Q: The target is the autoproteolytic subunit of translesion error-prone DNA polymerase V from Alphaproteobacteria, possibly just one domain: MARGGARTGAGRPKGTGKYGEKTITVRIPASMDDAVKDFVENQGWQIPLYASKVAAGSPCWGDDHVGDTLNLSECLVRDPAKTFCVQAFGDSMINAGIEPDDILVVDSGLEAKNGNIVVAAVDGDLTVKRLHKTKNALSLMPENDNYRPIEIGADTGFQIWGVVTRIIKAAV

The starting design is a 77-residue minibinder: SLRPRRYRMYFRTPDMIPWVGEIELKGKFKNYEEVPEEEKKLVEKKAEEFFKKFGFKVSFEKLKKHVHFKNLDEEEQ

The predicted pose of the binder on its target:
């Protein structure tokens, strides 16, 4: 194991070169030494997972994690550098299970495909809709019969900001 | 009212509320129109940093009407 340089202070990461990059020294409360080191090592908190069934696969998005702990950030976010969140507002997507105040995890690094729920800018305004994309048509579909589709034409200022990959709801 | 306050900056649109980030501004206000001219450059810069981070090509002029602030130094629901 490579060891760090001569930098001083409690709570610095182990060893120069451990992370494959330049590091810095920071000052932290001495009582937080282990907590900070663990956070850097794990990129988050590991939460106990009390599950006895294996047949259902991973409780996270996809089947990437099976075990006795769960890193919620890794469960919810594939690529932090390309991910942002929005809070849902209004009810145009209610039949897709998106309700007001839900938090939507949006991945800007995914290529949007027909049937994805996307966050998009349309003529400078922002919306969340289901993408309808065929060889003959491009439109943004509400998931509520009280709203009309948005048709995307050649002179429409249209950009997909990302694909909605998670819907986070407060249970109470 | 001229003291710095910490705000959460966001766009409030019909379908969603993207949170842009935290900004420190002098004065007390809730939306972009209320921001003094000397502070408006800070707001525009913050929004453009958000757009640039994700490669978003959108006019701040179109979105500025949606900019709102939540004061982080006061208790709110």
């Amino acid at each position: 194991m490579a060891r760090g340089g001569a930098r001083t202070g409690a709570g610095r990461p182990k060893g120069t070169g451990k992370y494959g990059e330049k590091t810095i020294t920071v000052r932290i409360p001495a009582s937080m030494d282990d907590a900070v080191k663990d956070f850097v090592e794990n990129q988050g908190w590991q939460i106990p997972l009390y599950a006895s069934k294996v047949a259902a696969g991973s409780p996270c998005w996809g089947d990437d994690h099976v075990g006795d702990t769960l890193n919620l950030s890794e469960c919810l976010v594939r690529d932090p550098a390309k991910t942002f969140c929005v809070q849902a507002f209004g009810d145009s997507m209610i039949n897709a299970g998106i309700e007001p105040d839900d938090i939507l995890v949006v991945d800007s690094g995914l290529e949007a495909k027909n049937g994805n729920i996307v966050v998009a800018a349309v003529d400078g305004d922002l919306t969340v809709k289901r993408l309808h994309k065929t060889k003959n048509a491009l439109s943004l579909m509400p998931e509520n019969d009280n709203y009309r589709p948005i048709e995307i034409g050649a002179d429409t200022g249209f950009q997909i900001w990302g694909v909605v990959t998670r819907i986070i709801k407060a249970a109470v | 009212s001229l003291r710095p306050r910490r705000y959460r900056m966001y766009f409030r649109t019909p379908d969603m509320i993207p949170w842009v980030g935290e900004i420190e501004l002098k004065g007390k206000f809730k939306n972009y129109e209320e921001v003094p001219e000397e502070e408006k450059k800070l707001v525009e810069k913050k929004a453009e940093e958000f757009f640039k981070k994700f490669g978003f090509k959108v006019s701040f002029e179109k979105l500025k009407k949606h900019v709102h602030f939540k004061n982080l130094d006061e208790e709110e629901q």

Where do they meet?

A: The binder's second strand pairs with the target's strand at Gln87, laying Met16 against target Val86, Val119 and Leu126. Binder aromatics gather around target Phe84 and Trp161, and binder Asp15 reaches target Lys129. All structures and binding effects here are computed predictions, not measurements. Every replacement is in the binder, and residues numbered above 80 are the target's.

Q: What do Pro14Glu and Met16Leu do to complex formation?

A: They are predicted to leave it unaffected, so the start remains the working design. Leucine keeps methionine's contacts with target Val86, Val119, Leu126 and Thr127 and adds Val128, a conservative exchange on a greasy surface. Loop position 14 only grazes Phe89 and Gly90 either way.

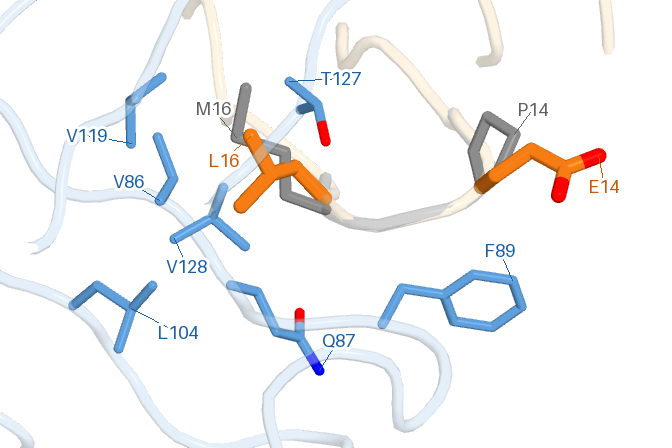
Met16Leu and Pro14Glu near target Val86, Phe89 and Val119, with old side chains gray, new ones orange and target residues blue. Throughout, dashed lines are the polar contacts of just the one model drawn; the description keeps to bonds found in a majority of the models.

Q: Would Phe54Val with Leu63Ala bind any differently from the working design?

A: Yes, far more weakly in the prediction, and both are dropped. Phe54, on the first helix, rests on target Lys82, Thr83 and Phe84; Leu63, on the second, meets Leu126. The variant has no reliable placement, plausibly because shrinking both removes too much hydrophobic surface.

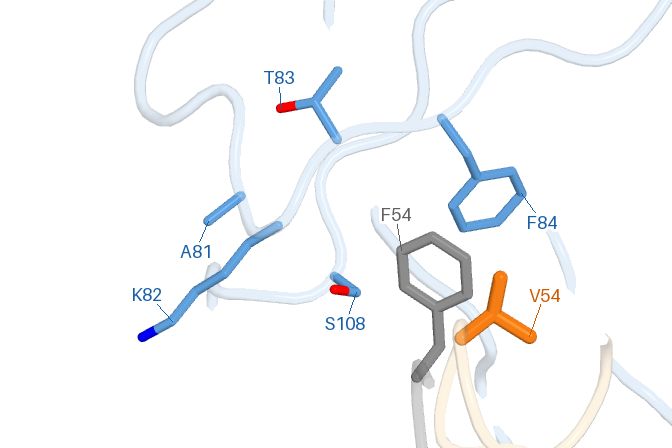
Phe54Val beside target Lys82, Thr83 and Phe84.

Q: Do Asp15His and His66Tyr make the binder stickier?

A: No, it is modelled as about equally sticky, and neither is kept. Histidine lies against target Leu126 and Thr127 but gives up aspartate's hydrogen bonds and Lys129 salt bridge. Tyr66 loses the bond to Asp125. The contacts don't explain why this costs so little.

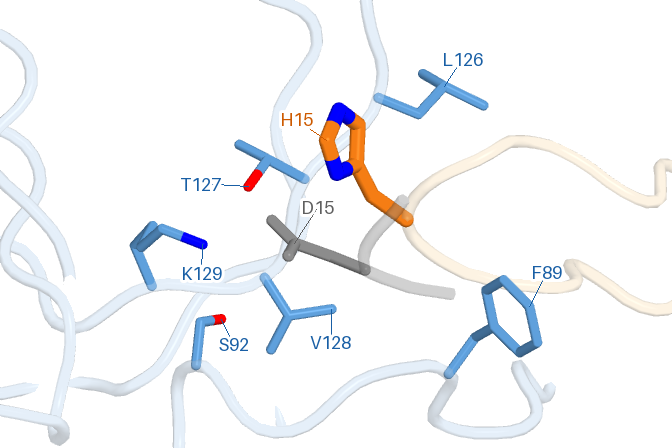
Asp15His with target Leu126, Thr127 and Lys129.

Q: Claim: Asp15Asn with Leu63Phe beats the working design. Agree?

A: Disagree; predicted binding is about equal, so both are set aside. Uncharged asparagine loses the salt bridge, but keeps the backbone bond to target Phe89 and gains one to Leu126's backbone. Phe63 reaches Trp161 as well as Leu126, perhaps compensating.

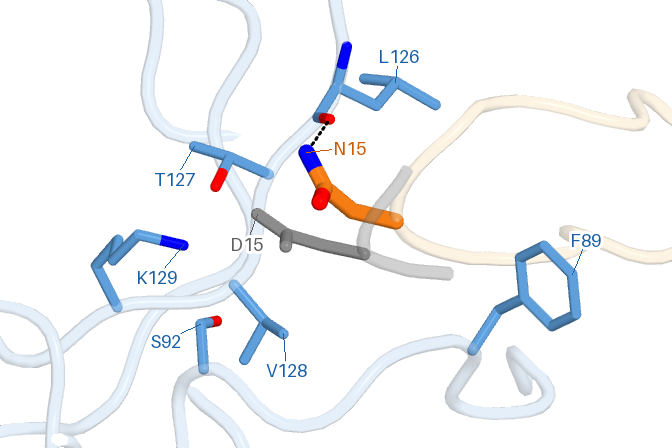
Asp15Asn with target Phe89, Leu126 and Lys129.

Q: Do Glu22Pro and Phe54Tyr do anything to binding?

A: Not really; the prediction is neutral and the working design stands. Strand position 22 has no lasting target contact before or after. Tyrosine preserves the ring's packing and adds a hydrogen bond to target Thr83's backbone, without evident benefit.

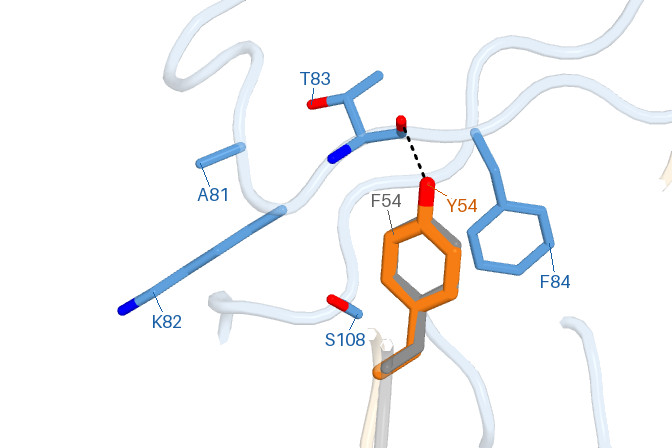
Phe54Tyr against target Lys82, Thr83 and Phe84.

Q: How do Ile17Thr and Gly55Ser affect complex formation?

A: No real change is predicted, and neither is adopted. The smaller threonine stops packing against target Gln87 and Phe89 but retains the strand pairing. Loop position 55 still bonds to Gln159. Both surviving bonds use the binder's backbone, which may explain the tolerance.

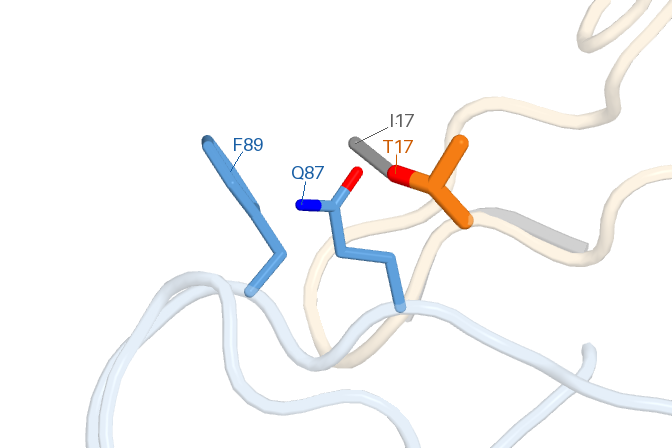
Ile17Thr beside target Gln87 and Phe89.

Q: Would Arg12Trp with Phe54Tyr bind any differently?

A: No, essentially the same as modelled, so the working design stays. On the first strand, tryptophan settles against target Phe89, which arginine only skims, and Tyr54 again bonds to Thr83. Extra contact need not improve a prediction.

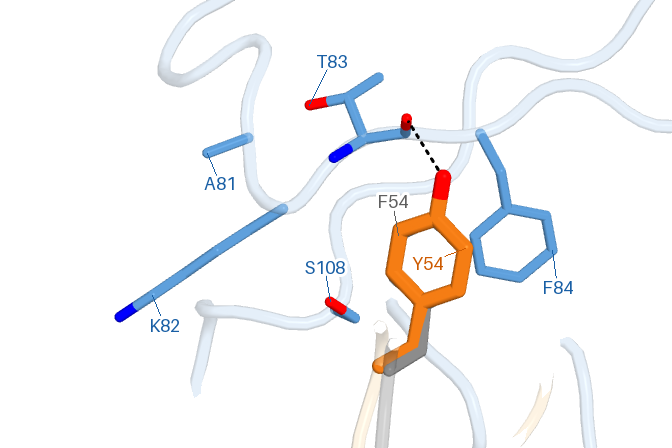
Phe54Tyr near target Thr83 and Phe84.

Q: Do Arg12Tyr and Asp15His make it stickier?

A: No, it is predicted to be less sticky, and both are discarded. No dependable complex emerges. Losing aspartate's bonds to target Ser92, Thr127 and Lys129 could contribute, but His15 is tolerated alongside Tyr66, so Tyr12 or the combination may be responsible.

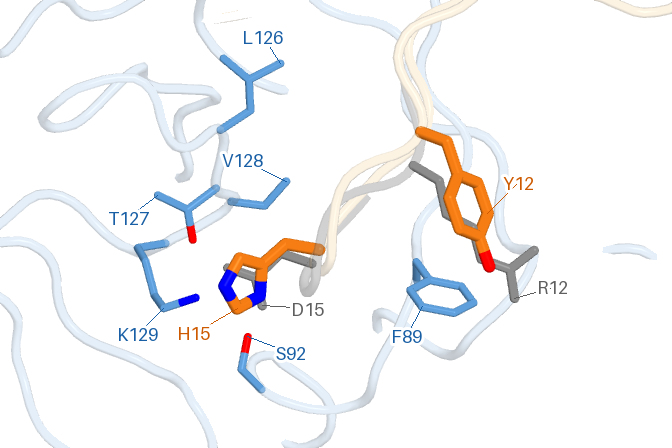
Asp15His and Arg12Tyr near target Phe89, Ser92 and Lys129.

Q: Claim: Phe50Ile with Phe54Met is a better binder. Agree?

A: Disagree; it is expected to bind worse and is not kept. These first-helix rings lie against target Trp161 and Phe84 respectively, and without them the binder's position is uncertain. Both replacements are hydrophobic, suggesting that flat aromatic shape matters at one position or both.

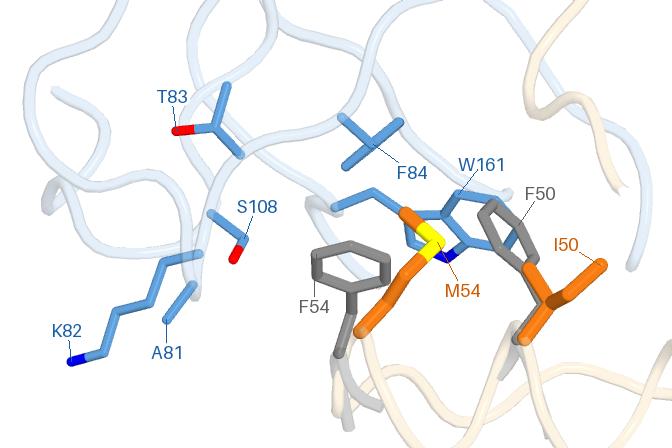
Phe54Met and Phe50Ile, laid onto the earlier design's pose, near target Phe84 and Trp161.

Q: Do Pro14Ile and Met16Gln affect binding at all?

A: Yes, they weaken it in the prediction, and both are dropped. Position 14 starts with little contact, whereas Met16 nestles among target Val86, Val119 and Leu126. A polar amide probably suits that surface poorly, though no trustworthy placement shows this, and losing proline may matter too.

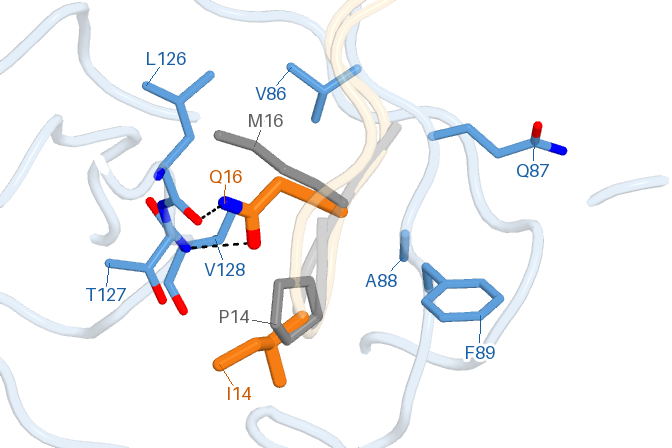
Met16Gln and Pro14Ile near target Val86, Phe89 and Leu126.

Q: What do Ile17Met and Val58Thr do to complex formation?

A: It is predicted to be favoured, and both enter the working design. Methionine keeps isoleucine's strand pairing and packing on target Gln87 and Phe89, while loop residue 58 eases away from Trp161. Elsewhere, binder Asp15 bonds to Val128's backbone and Lys57 leans on Gln159. Neither replacement can be credited alone.

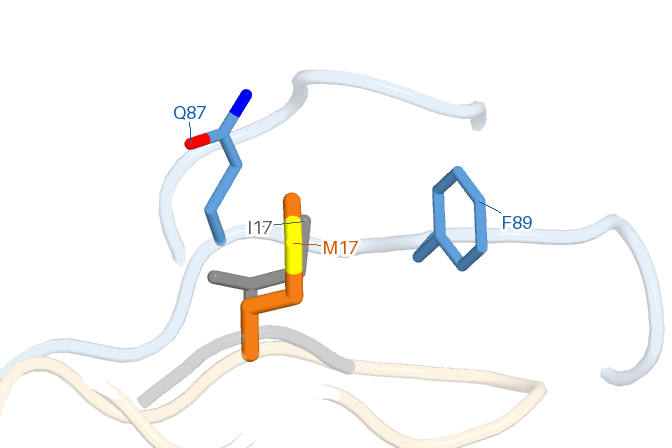
Ile17Met against target Gln87 and Phe89.

Q: Would Met16Phe with Met17Ile bind any differently?

A: Yes, much more weakly by prediction, so neither is retained. A rigid ring replaces the flexible chain beside target Val86 and Val119, while its neighbour over Gln87 reverts to a branched one. With no convincing complex, the cause stays unresolved.

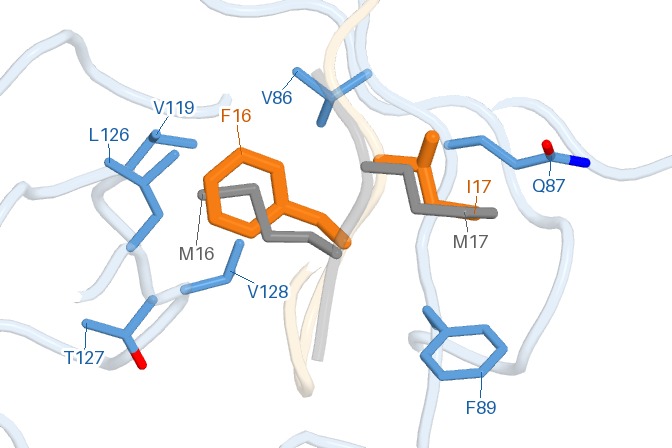
Met16Phe and Met17Ile near target Val86, Gln87 and Val119.

Q: Do Phe50Ile and Leu63Glu make it stickier?

A: No, it is modelled as far less sticky, and both are rejected. In the working design, Phe50 touches target Phe84 and Trp161, and Leu63 touches Leu126 and Trp161. The variant's placement is unreliable; removing a ring and putting a charge against hydrophobic residues are both plausible causes.

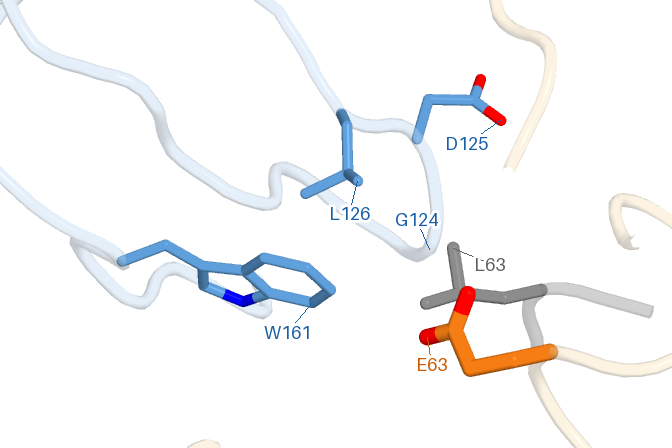
Leu63Glu near target Asp125, Leu126 and Trp161.

Q: Claim: Met17Ile with Trp19Phe improves on the working design. Agree?

A: Disagree; predicted binding is worse, and both are dropped. Ile17 keeps its backbone bond but stops packing on target Gln87. Further along the strand, Trp19 pairs with Cys85 and covers Gln87 and Ile103, whereas the smaller phenylalanine merely brushes Cys85.

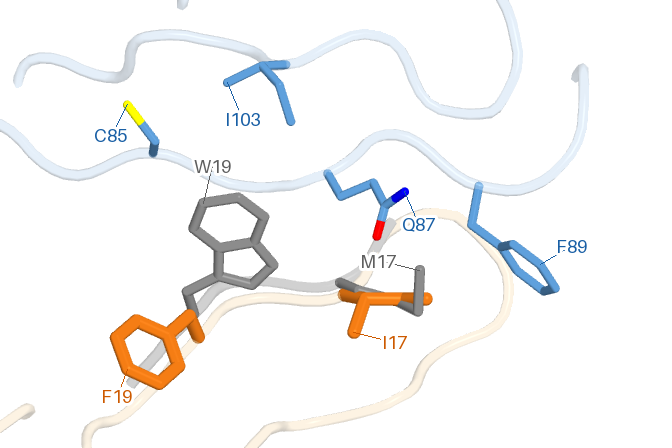
Met17Ile and Trp19Phe with target Cys85, Gln87 and Ile103.

Q: Do Met17Ile and Phe56Leu do anything to binding?

A: Yes, they are expected to weaken it, so the working design stands. Ile17 again loses packing on target Gln87. Loop residue Phe56 spans Phe84 and Trp161, but leucine reaches only Trp161. A new bond from binder Thr58 to Trp161 apparently cannot compensate.

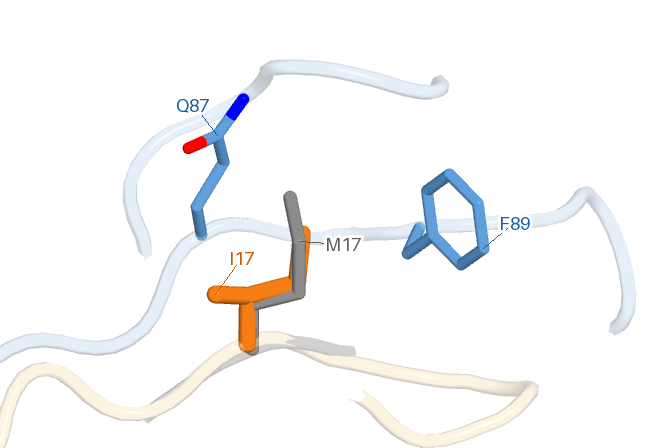
Met17Ile beside target Gln87 and Phe89.

Q: How do Thr13Ser and Pro14Glu affect complex formation?

A: They are predicted to favour it, and both join the working design. Serine touches target Leu126 and bonds to its backbone just as threonine does, and position 14 still only skims Phe89 and Gly90. The contacts don't explain the gain; a more adaptable loop is one possibility.

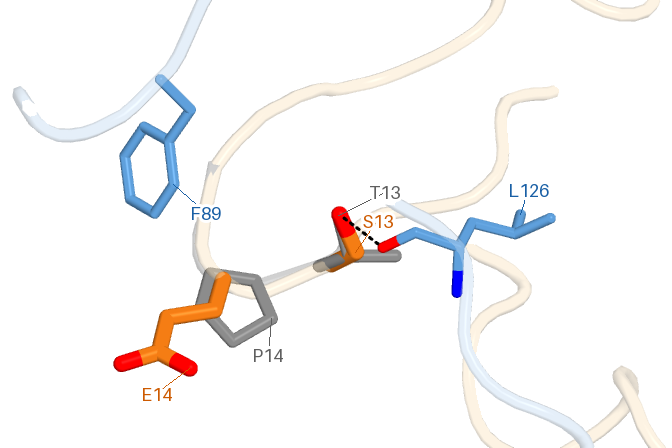
Thr13Ser and Pro14Glu near target Phe89 and Leu126.

Q: Would Met17Ile with Phe54Tyr bind any differently?

A: Yes, more weakly as computed, and neither is kept. Ile17 packs on target Phe89 instead of Gln87, Tyr54 lacks the Thr83 contact, and binder Trp19 unpairs from Cys85. Since Tyr54 is tolerated earlier and every return to Ile17 fares worse, isoleucine is the likelier cause.

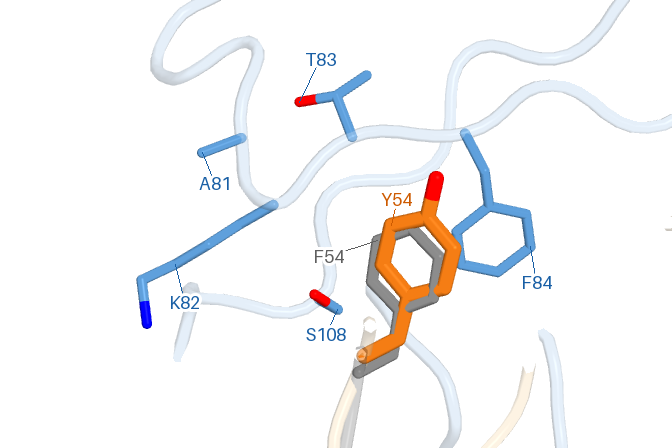
Phe54Tyr with target Lys82, Thr83 and Phe84.

Q: Do Met16Phe and Pro18Leu make it stickier?

A: Yes, it is predicted to be stickier, and both are carried forward. Phe16 keeps all of methionine's contacts. Pro18 touches only target Val86, while leucine also reaches Phe84 and Trp161, extending the hydrophobic interface. Binder Thr58 gains Ala121, though Trp19 loses its Cys85 pairing and both it and Met17 stop packing on Gln87. Phe16's earlier poor showing therefore seems to depend on its neighbours.

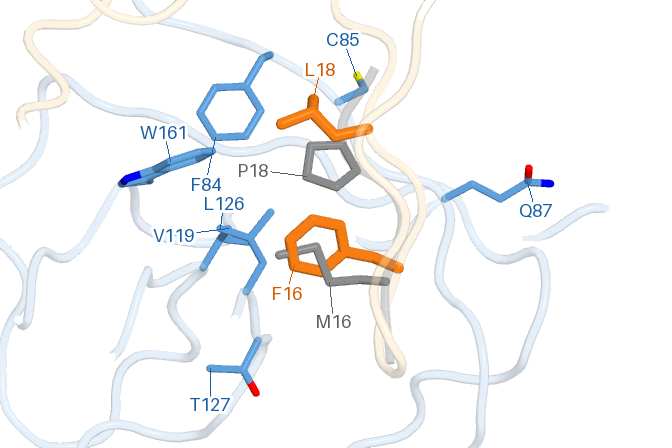
Met16Phe and Pro18Leu near target Phe84, Val119, Leu126 and Trp161.

Q: Which design is best overall?

A: The one carrying Thr13Ser, Pro14Glu, Met16Phe, Ile17Met, Pro18Leu and Val58Thr, with a confidently modelled interface and far better predicted binding than the start: SLRPRRYRMYFRSEDFMLWVGEIELKGKFKNYEEVPEEEKKLVEKKAEEFFKKFGFKTSFEKLKKHVHFKNLDEEEQ

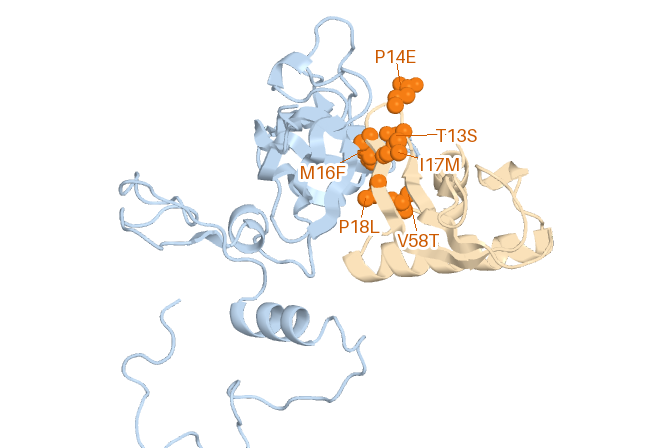
The whole final complex, with the target pale blue, the binder pale orange and side chains that differ from the start as orange spheres.

Q: What does this target want from a binder?

A: The predictions favour a strand paired with target Gln87, with hydrophobic side chains at binder 16 facing Val86, Val119 and Leu126, and at 18 reaching Phe84 and Trp161. They favour methionine at 17, retaining Trp19, aromatics at 50, 54 and 56 around Phe84 and Trp161, and leucine or phenylalanine at 63 against Leu126. Ser13 with Glu14 suits the loop, and Asp15 complements Lys129, although its charge appears dispensable.

They argue against polarity at 16, a small or charged residue at 63, removing those aromatic rings, and returning to Ile17. Because the replacements come in pairs, each single-position preference remains an inference.